Student: The target is a peptidase A2 domain-containing protein from the TACK group: MLVRARVRVRGTRSSRSLMALVDTGARMSVLDKELAEELGVNYTGRELSFISISGHRLRASEAVVLEFEVDGELLRYEAVAVADLPEAVKAALRSSGLDERLVVGLLTLERANMVPDATRGLLRRVEAFIF

The starting minibinder is: MSDKEIEEIARLLKKYFRKKGMSYEEREKFFRDLLEAAKDDEEAQDFAVRLTIKFFLYPAPESEN

The two are predicted to dock like this:
Amino acid sequence: MLVRARVRVRGTRSSRSLMALVDTGARMSVLDKELAEELGVNYTGRELSFISISGHRLRASEAVVLEFEVDGELLRYEAVAVADLPEAVKAALRSSGLDERLVVGLLTLERANMVPDATRGLLRRVEAFIF
Amino acid sequence: MSDKEIEEIARLLKKYFRKKGMSYEEREKFFRDLLEAAKDDEEAQDFAVRLTIKFFLYPAPESEN
């Protein structure tokens, strides 16, 4: 089952609230370039480039958003990969009722102390730290 | 279906598309058509969405060069 989370992202110009896919196959959270421009992000100067399984070169720029709140857990200065998401990926996200502009990745979840629950399609807090 | 199984299917599709000489645009249309065909079946939709994401967004394994 797809895992989703409510996300609020704040940049230097604006903030947005959206329902995003959670996919731990993505190491970093991925933010579409158009949304990054609307928010205002701080680019680090580090560029990422890879050839996807499709055989197409995907370029991403590392950036920092001021706030990244995932299911109510606030993270400040979260690093994200800003990319021009393929239209087929956007269509897949829209077909699932998810925002086409953001995917929550593994490092963001670990920082938020959350794990995906694929049975319920939601995040849950890490219970192993209940002391 | 596991993420590893879906990723393997994506790699096999890449080989098939290369053999057929399909352009990037033709590959995108294939996935858009797959998503449309799967929209009324929850399991098929889950598969189609996950396959599309794996195919276009994730880097190719090093062994596939």

All structures and binding effects here are computed predictions, not measurements.

Binder Leu57, in helix 3, grazes target Phe50, Ser52, Leu58 and Leu85. Does p.Leu57Ile strengthen, weaken or preserve binding?

Tutor: It weakens it greatly, by this prediction, so the starting design remains the parent. Ile57 rests against target Val89, but binder Phe55 loses its backbone hydrogen bond with target Ser54. Branching nearer the backbone may unsettle this end of the helix.

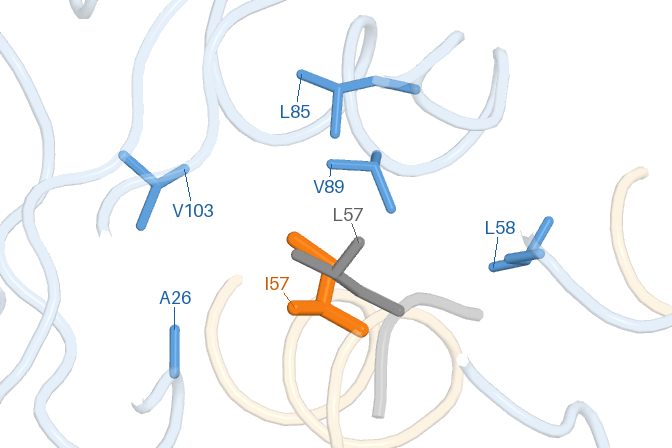
The p.Leu57Ile site, with the old side chain gray, the new one orange, and target residues including Leu58, Leu85 and Val89 blue. Here and below, any dashes link polar atoms that lie close in one sampled model; the text counts only contacts that most of the models share.

Student: Binder Ala60, in the loop after helix 3, shares a backbone hydrogen bond with target Ile51. Does p.Ala60Glu weaken or strengthen the grip?

Tutor: It weakens the predicted grip. Glu60 loses that bond and only brushes target Ser52. A charged side chain may sit poorly beside target Ile51 and Ile53.

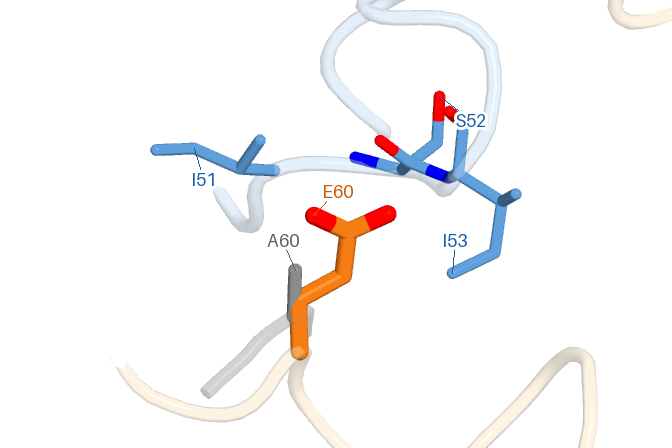
The p.Ala60Glu substitution beside target Ile51, Ser52 and Ile53.

Student: Next come p.Gln45Asn, p.Tyr58Ser and p.Ala60Pro. Binder Gln45, in helix 3, hydrogen-bonds to the target's Ser95 backbone. In the binder's loop, Ala60 pairs with target Ile51, while Tyr58 bonds to target Asp23, touches Gly25 and pairs backbones with Ile53. Does this variant bind more tightly than the parent?

Tutor: No, less tightly, as modelled. All three positions lose their hydrogen bonds. Asparagine and serine may be too short, and proline has no backbone NH to donate, but their effects cannot be separated.

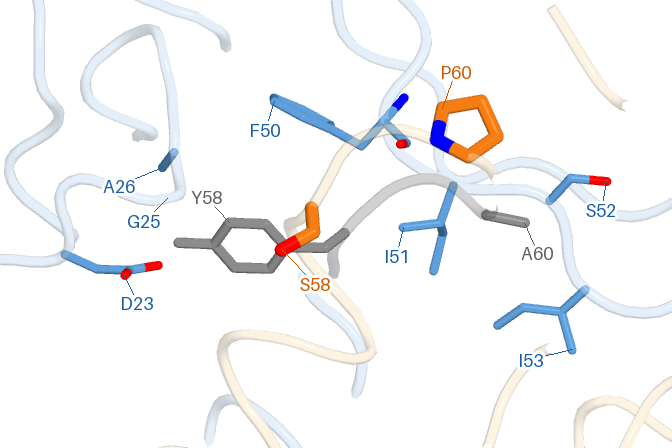
The p.Tyr58Ser and p.Ala60Pro substitutions near target Asp23, Gly25, Ile51 and Ile53.

Student: Binder Phe56, in helix 3, nestles among target Ser54, Pro86, Ala88 and Val89. How would you describe the impact of p.Phe56Arg?

Tutor: Strongly negative, the prediction says. Of those contacts, Arg56 keeps only Val89. This largely nonpolar pocket probably offers little compensation for burying a charge.

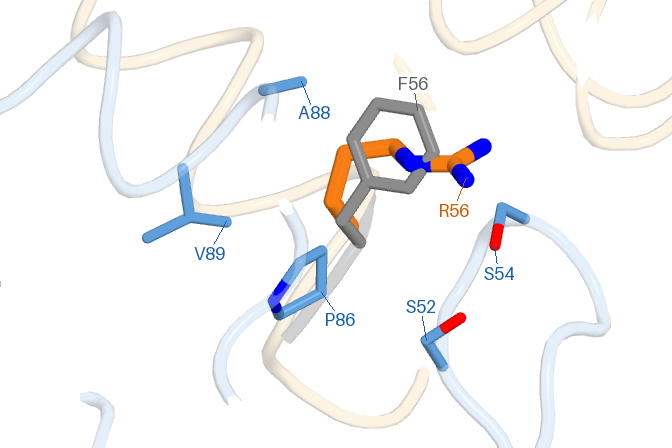
The p.Phe56Arg substitution among target Ser54, Pro86, Ala88 and Val89.

Student: Binder Arg27, in helix 2, bonds to the target's Ser54 backbone. Would p.Arg27Asp disrupt binding, together with p.Phe56Val in that pocket and p.Tyr58Phe beside target Asp23?

Tutor: Yes, predicted binding is severely disrupted. Asp27 still bonds to target Ser54, but Val56 retains only Pro86 and Val89 in the pocket, and Phe58 loses the hydrogen bonds to target Asp23 and Ile53. An underfilled pocket and a missing hydroxyl could both contribute.

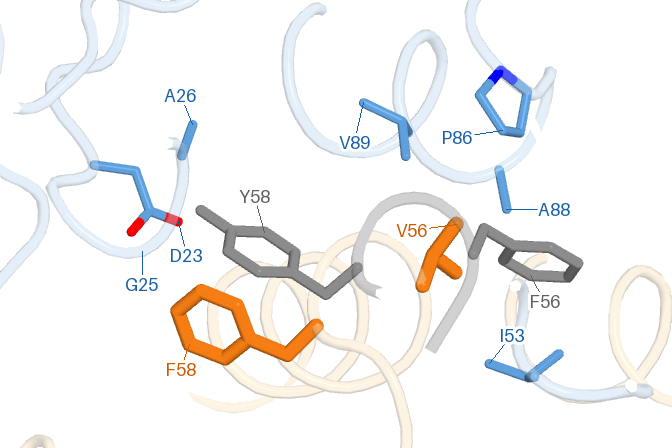
The p.Phe56Val and p.Tyr58Phe substitutions with target Asp23, Gly25, Pro86 and Val89.

Student: Binder Val49, in helix 3, sits against target Leu2 and Ala92. What is your best estimate for p.Val49Lys?

Tutor: Much weaker binding, by this estimate. The binder can no longer be placed reliably, so its new contacts are unknown. A long, charged lysine probably cannot fit where a compact nonpolar residue does.

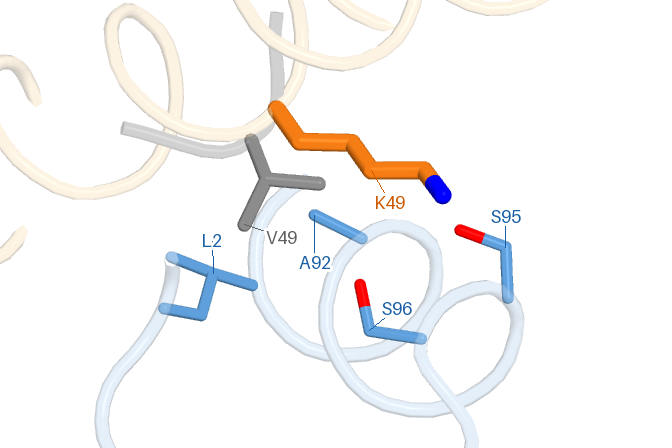
The p.Val49Lys substitution near target Leu2, Ala92, Ser95 and Ser96.

Student: Binder Glu7, in helix 1, skims target Ile53. Binder Glu28, in helix 2, bonds to the backbone of target Glu87 and Ala88. What happens to the grip with p.Glu7Asp and p.Glu28Phe, plus p.Tyr58Phe at target Asp23?

Tutor: It is predicted to weaken. Asp7 makes no lasting contact, Phe28 touches target Glu87 and Ala88 without bonding, and Phe58 keeps its backbone pairing but cannot bond to target Asp23. Binder Ala60 also loses its pairing. Together, the lost hydrogen bonds may explain the result.

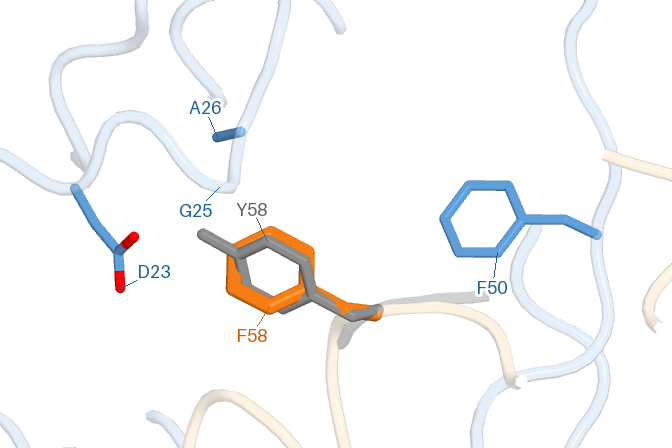
The p.Tyr58Phe substitution beside target Asp23, Gly25, Ala26 and Phe50.

Student: Binder Tyr24, in helix 2, leans on target His56. Does the p.Tyr24Asn variant bind more tightly than the parent?

Tutor: No, far less tightly, in the prediction. Asn24 has no consistent contact, and binder Phe55 lets go of target Ser54. The tyrosine ring may help hold this target loop against the binder.

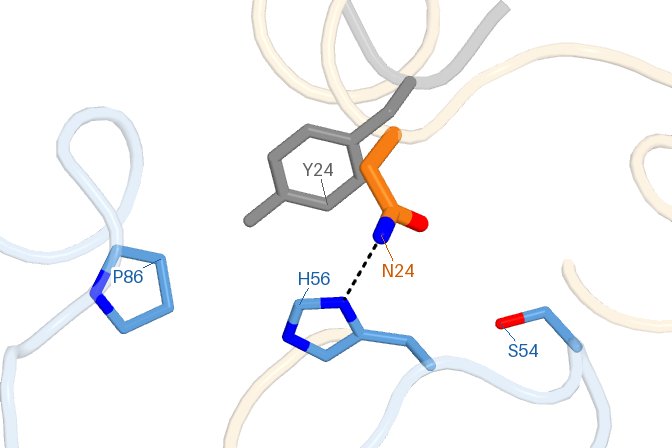
The p.Tyr24Asn substitution near target Ser54, His56 and Pro86.

Student: Binder Phe31, in helix 2, just reaches target Ala88, which also lines the pocket for binder Phe56. What is the impact of p.Phe31Ile with p.Phe56Leu?

Tutor: Strongly negative, as computed, with no dependable bound arrangement. Leucine may fill the pocket poorly, or losing Phe31 may disturb the binder's own packing.

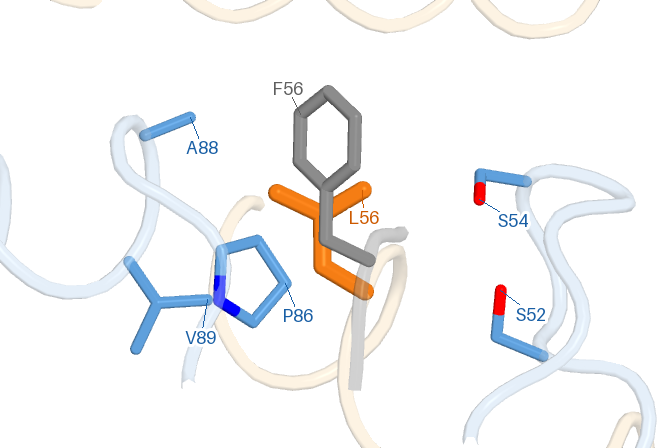
The p.Phe56Leu substitution among target Ser54, Pro86, Ala88 and Val89.

Student: Binder Arg11, in helix 1, lightly touches target Ile53. Would p.Arg11Asn disrupt binding?

Tutor: Yes, predicted binding suffers. Asn11 makes no stable contact, binder Ala10 leaves target Ile53, and binder Phe55 leaves target Ser54. A short polar group seems a poor partner for isoleucine.

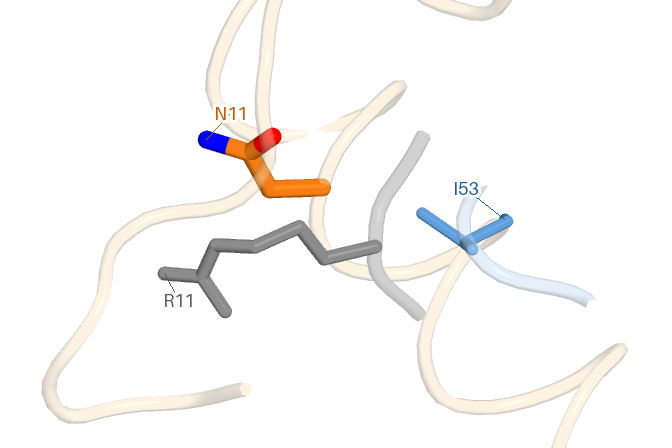
The p.Arg11Asn substitution beside target Ile53.

Student: Back at binder Ala60, paired with target Ile51, does p.Ala60Gln strengthen, weaken or preserve binding?

Tutor: It probably weakens it, though this prediction is uncertain. Gln60 merely grazes target Ile51, and binder Tyr58 loses its backbone bond with target Ile53. Since glutamine is neutral, charge alone may not explain the glutamate result.

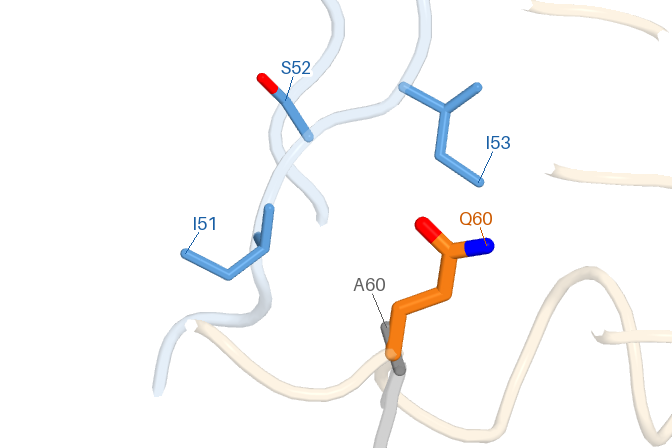
The p.Ala60Gln substitution alongside target Ile51, Ser52 and Ile53.

Student: And at binder Arg11, with its faint contact to target Ile53, does p.Arg11Ile weaken or strengthen the grip?

Tutor: It strengthens the predicted grip, and this variant becomes the parent. Ile11 packs against target Ile53, and binder Leu57 gains contact with target Leu85. Unlike arginine or asparagine, isoleucine offers a wholly nonpolar side chain, which likely suits its partner better.

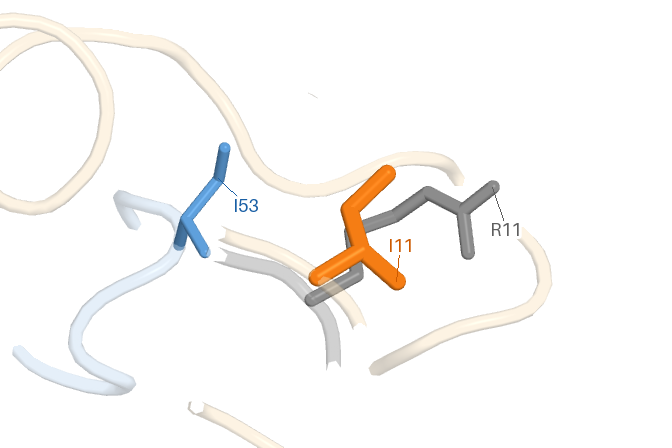
The p.Arg11Ile substitution beside target Ile53.

Student: In this parent, binder Phe56 fills its pocket and bonds through its backbone to target Ser52. Does the p.Phe56Trp variant bind more tightly?

Tutor: No, it is expected to bind less tightly. Trp56 touches target His56, Pro86, Ala88 and Val89 but loses Ser52 and Ser54, while the binder's own Ile53 leaves target Val89. The larger ring may crowd its neighbours.

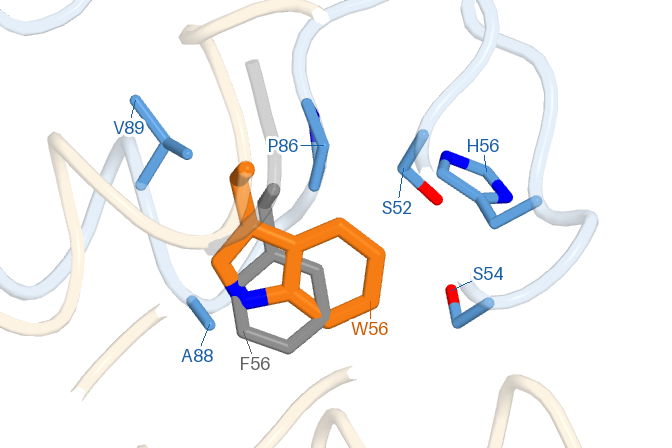
The p.Phe56Trp substitution among target Ser54, His56, Pro86, Ala88 and Val89.

Student: Binder Leu35, in helix 2, lies against Ala91 and Ala92 of a target helix. How would you describe the impact of p.Leu35Phe?

Tutor: Negative, according to the prediction. Phe35 keeps only target Ala92, and binder Glu28 loses its bonds to target Glu87 and Ala88. The extra bulk may shift how the helices meet.

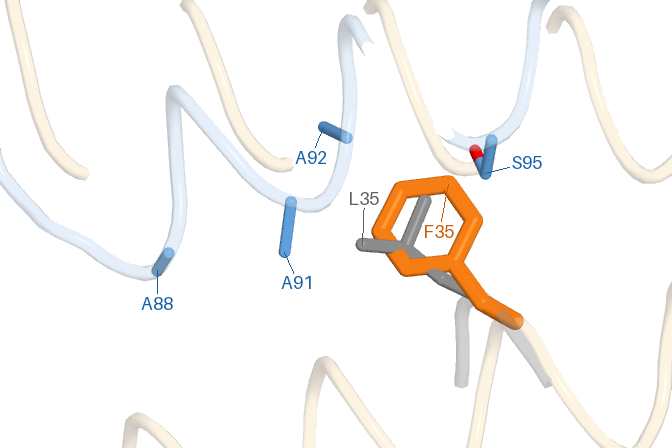
The p.Leu35Phe substitution facing target Ala88, Ala91, Ala92 and Ser95.

Student: Binder Tyr58 now hydrogen-bonds with target Asp23, Gly25 and Ile53, while the binder's terminal Asn65 brushes target Ile51. Would p.Tyr58His with p.Asn65Gln disrupt binding?

Tutor: No, the pair enhances predicted binding, and both are carried forward. His58 keeps the bonds with target Asp23 and Ile53, while Gln65 has no persistent contact. Binder Lys54, Phe55 and Ala60 gain interactions with target Ile53. A smaller ring that still donates a hydrogen bond may let the loop settle closer, though neither substitution is tested alone.

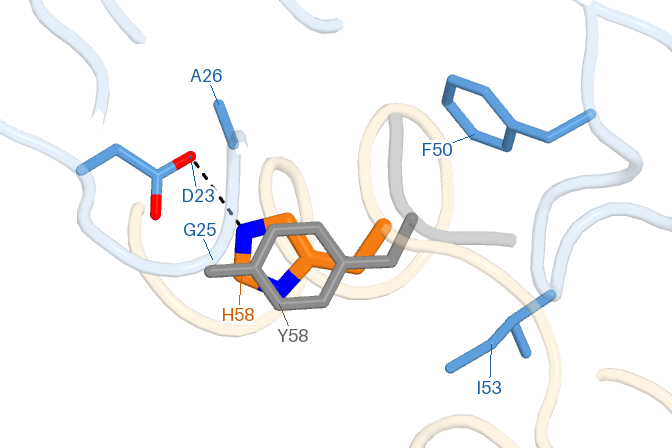
The p.Tyr58His substitution near target Asp23, Gly25 and Ile53.

Student: Binder Lys14, in helix 1, touches target Ile53. Binder Arg27 bonds to the target backbone at Ser54, as binder Glu28 does at Glu87 and Ala88. What is your estimate for p.Lys14Tyr, p.Arg27Met and p.Glu28Gln together?

Tutor: They strengthen binding, by this estimate, and all three enter the parent. Tyr14 spreads over target Ile53, Ser54 and Gly55. Met27 gives up its hydrogen bond, while Gln28 keeps both of its own. Broader coverage of the target loop may help, but the credit belongs to the set.

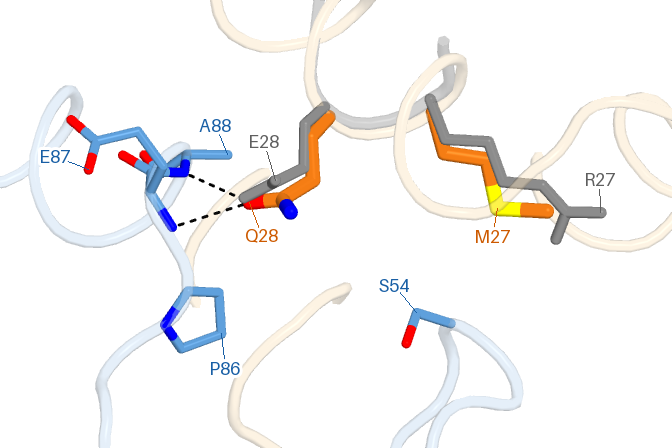
The p.Glu28Gln and p.Arg27Met substitutions with target Ser54, Pro86, Glu87 and Ala88.

Student: Binder Gln28 holds those two bonds, and binder Ala60 pairs with target Ile51 and touches Ile53. Do p.Gln28Glu and p.Ala60Leu weaken or strengthen the grip?

Tutor: Neither, the predicted grip is essentially unchanged, so the parent stays. Glu28 makes the same bonds, and Leu60 keeps the backbone pairing while adding packing against target Ile51. Position 60 therefore seems able to take a larger residue, at least this nonpolar one.

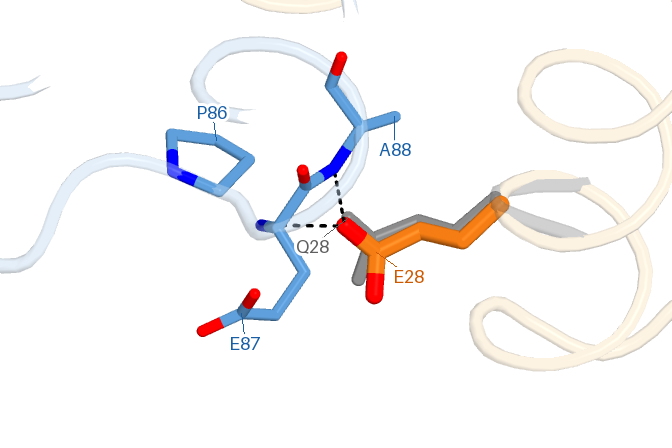
The p.Gln28Glu substitution beside target Pro86, Glu87 and Ala88.

Student: Binder Glu7 still only skims target Ile53. Does the p.Glu7Tyr variant bind more tightly than the parent?

Tutor: No, about as tightly, as modelled, and it is not kept. Tyr7 gains packing against target Ile53 while binder Lys54 loses it, so the changes may cancel.

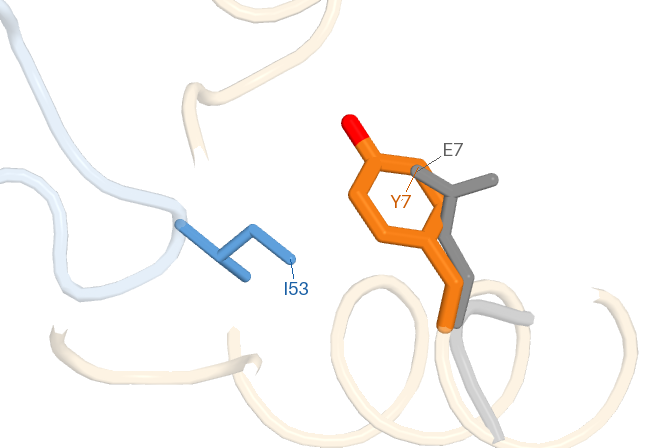
The p.Glu7Tyr substitution beside target Ile53.

Student: Which design is best overall?

Tutor: The one carrying p.Arg11Ile, p.Lys14Tyr, p.Arg27Met, p.Glu28Gln, p.Tyr58His and p.Asn65Gln. It has a confidently modelled interface and is predicted to bind far better than the start: MSDKEIEEIAILLYKYFRKKGMSYEEMQKFFRDLLEAAKDDEEAQDFAVRLTIKFFLHPAPESEQ

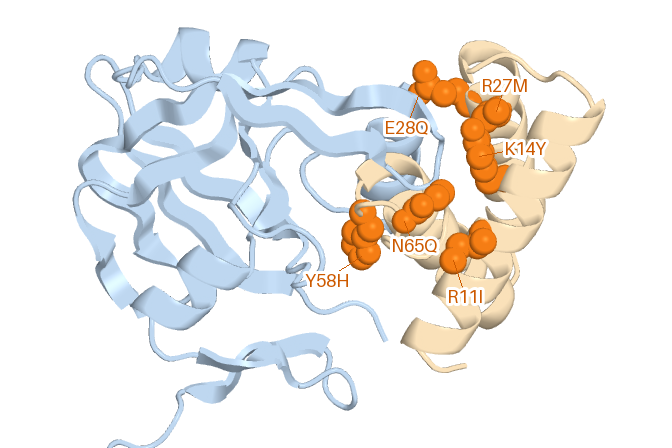
The whole final complex, with the target pale blue, the binder pale orange and side chains that differ from the start as orange spheres.

Student: What does this target want from a binder?

Tutor: The predictions favor nonpolar cover for the target loop around Ile53, most clearly from binder Ile11, with Tyr14 a plausible contributor and Tyr24 against target His56. Along the target helix, they favor closely fitting nonpolar side chains: binder Leu35, Val49 and Phe56, with Leu57 retained nearby.

They also favor keeping hydrogen bonds: glutamine or glutamate at binder position 28 for the backbone of target Glu87 and Ala88, a donor ring such as histidine at binder 58 for target Asp23, and alanine or leucine at binder 60, which preserve backbone pairing with target Ile51.

On the binder, they argue against positive charge at 49 or 56, extra bulk at 35 or 56, isoleucine at 57, short polar residues at 11 or 24, and glutamate or probably glutamine at 60.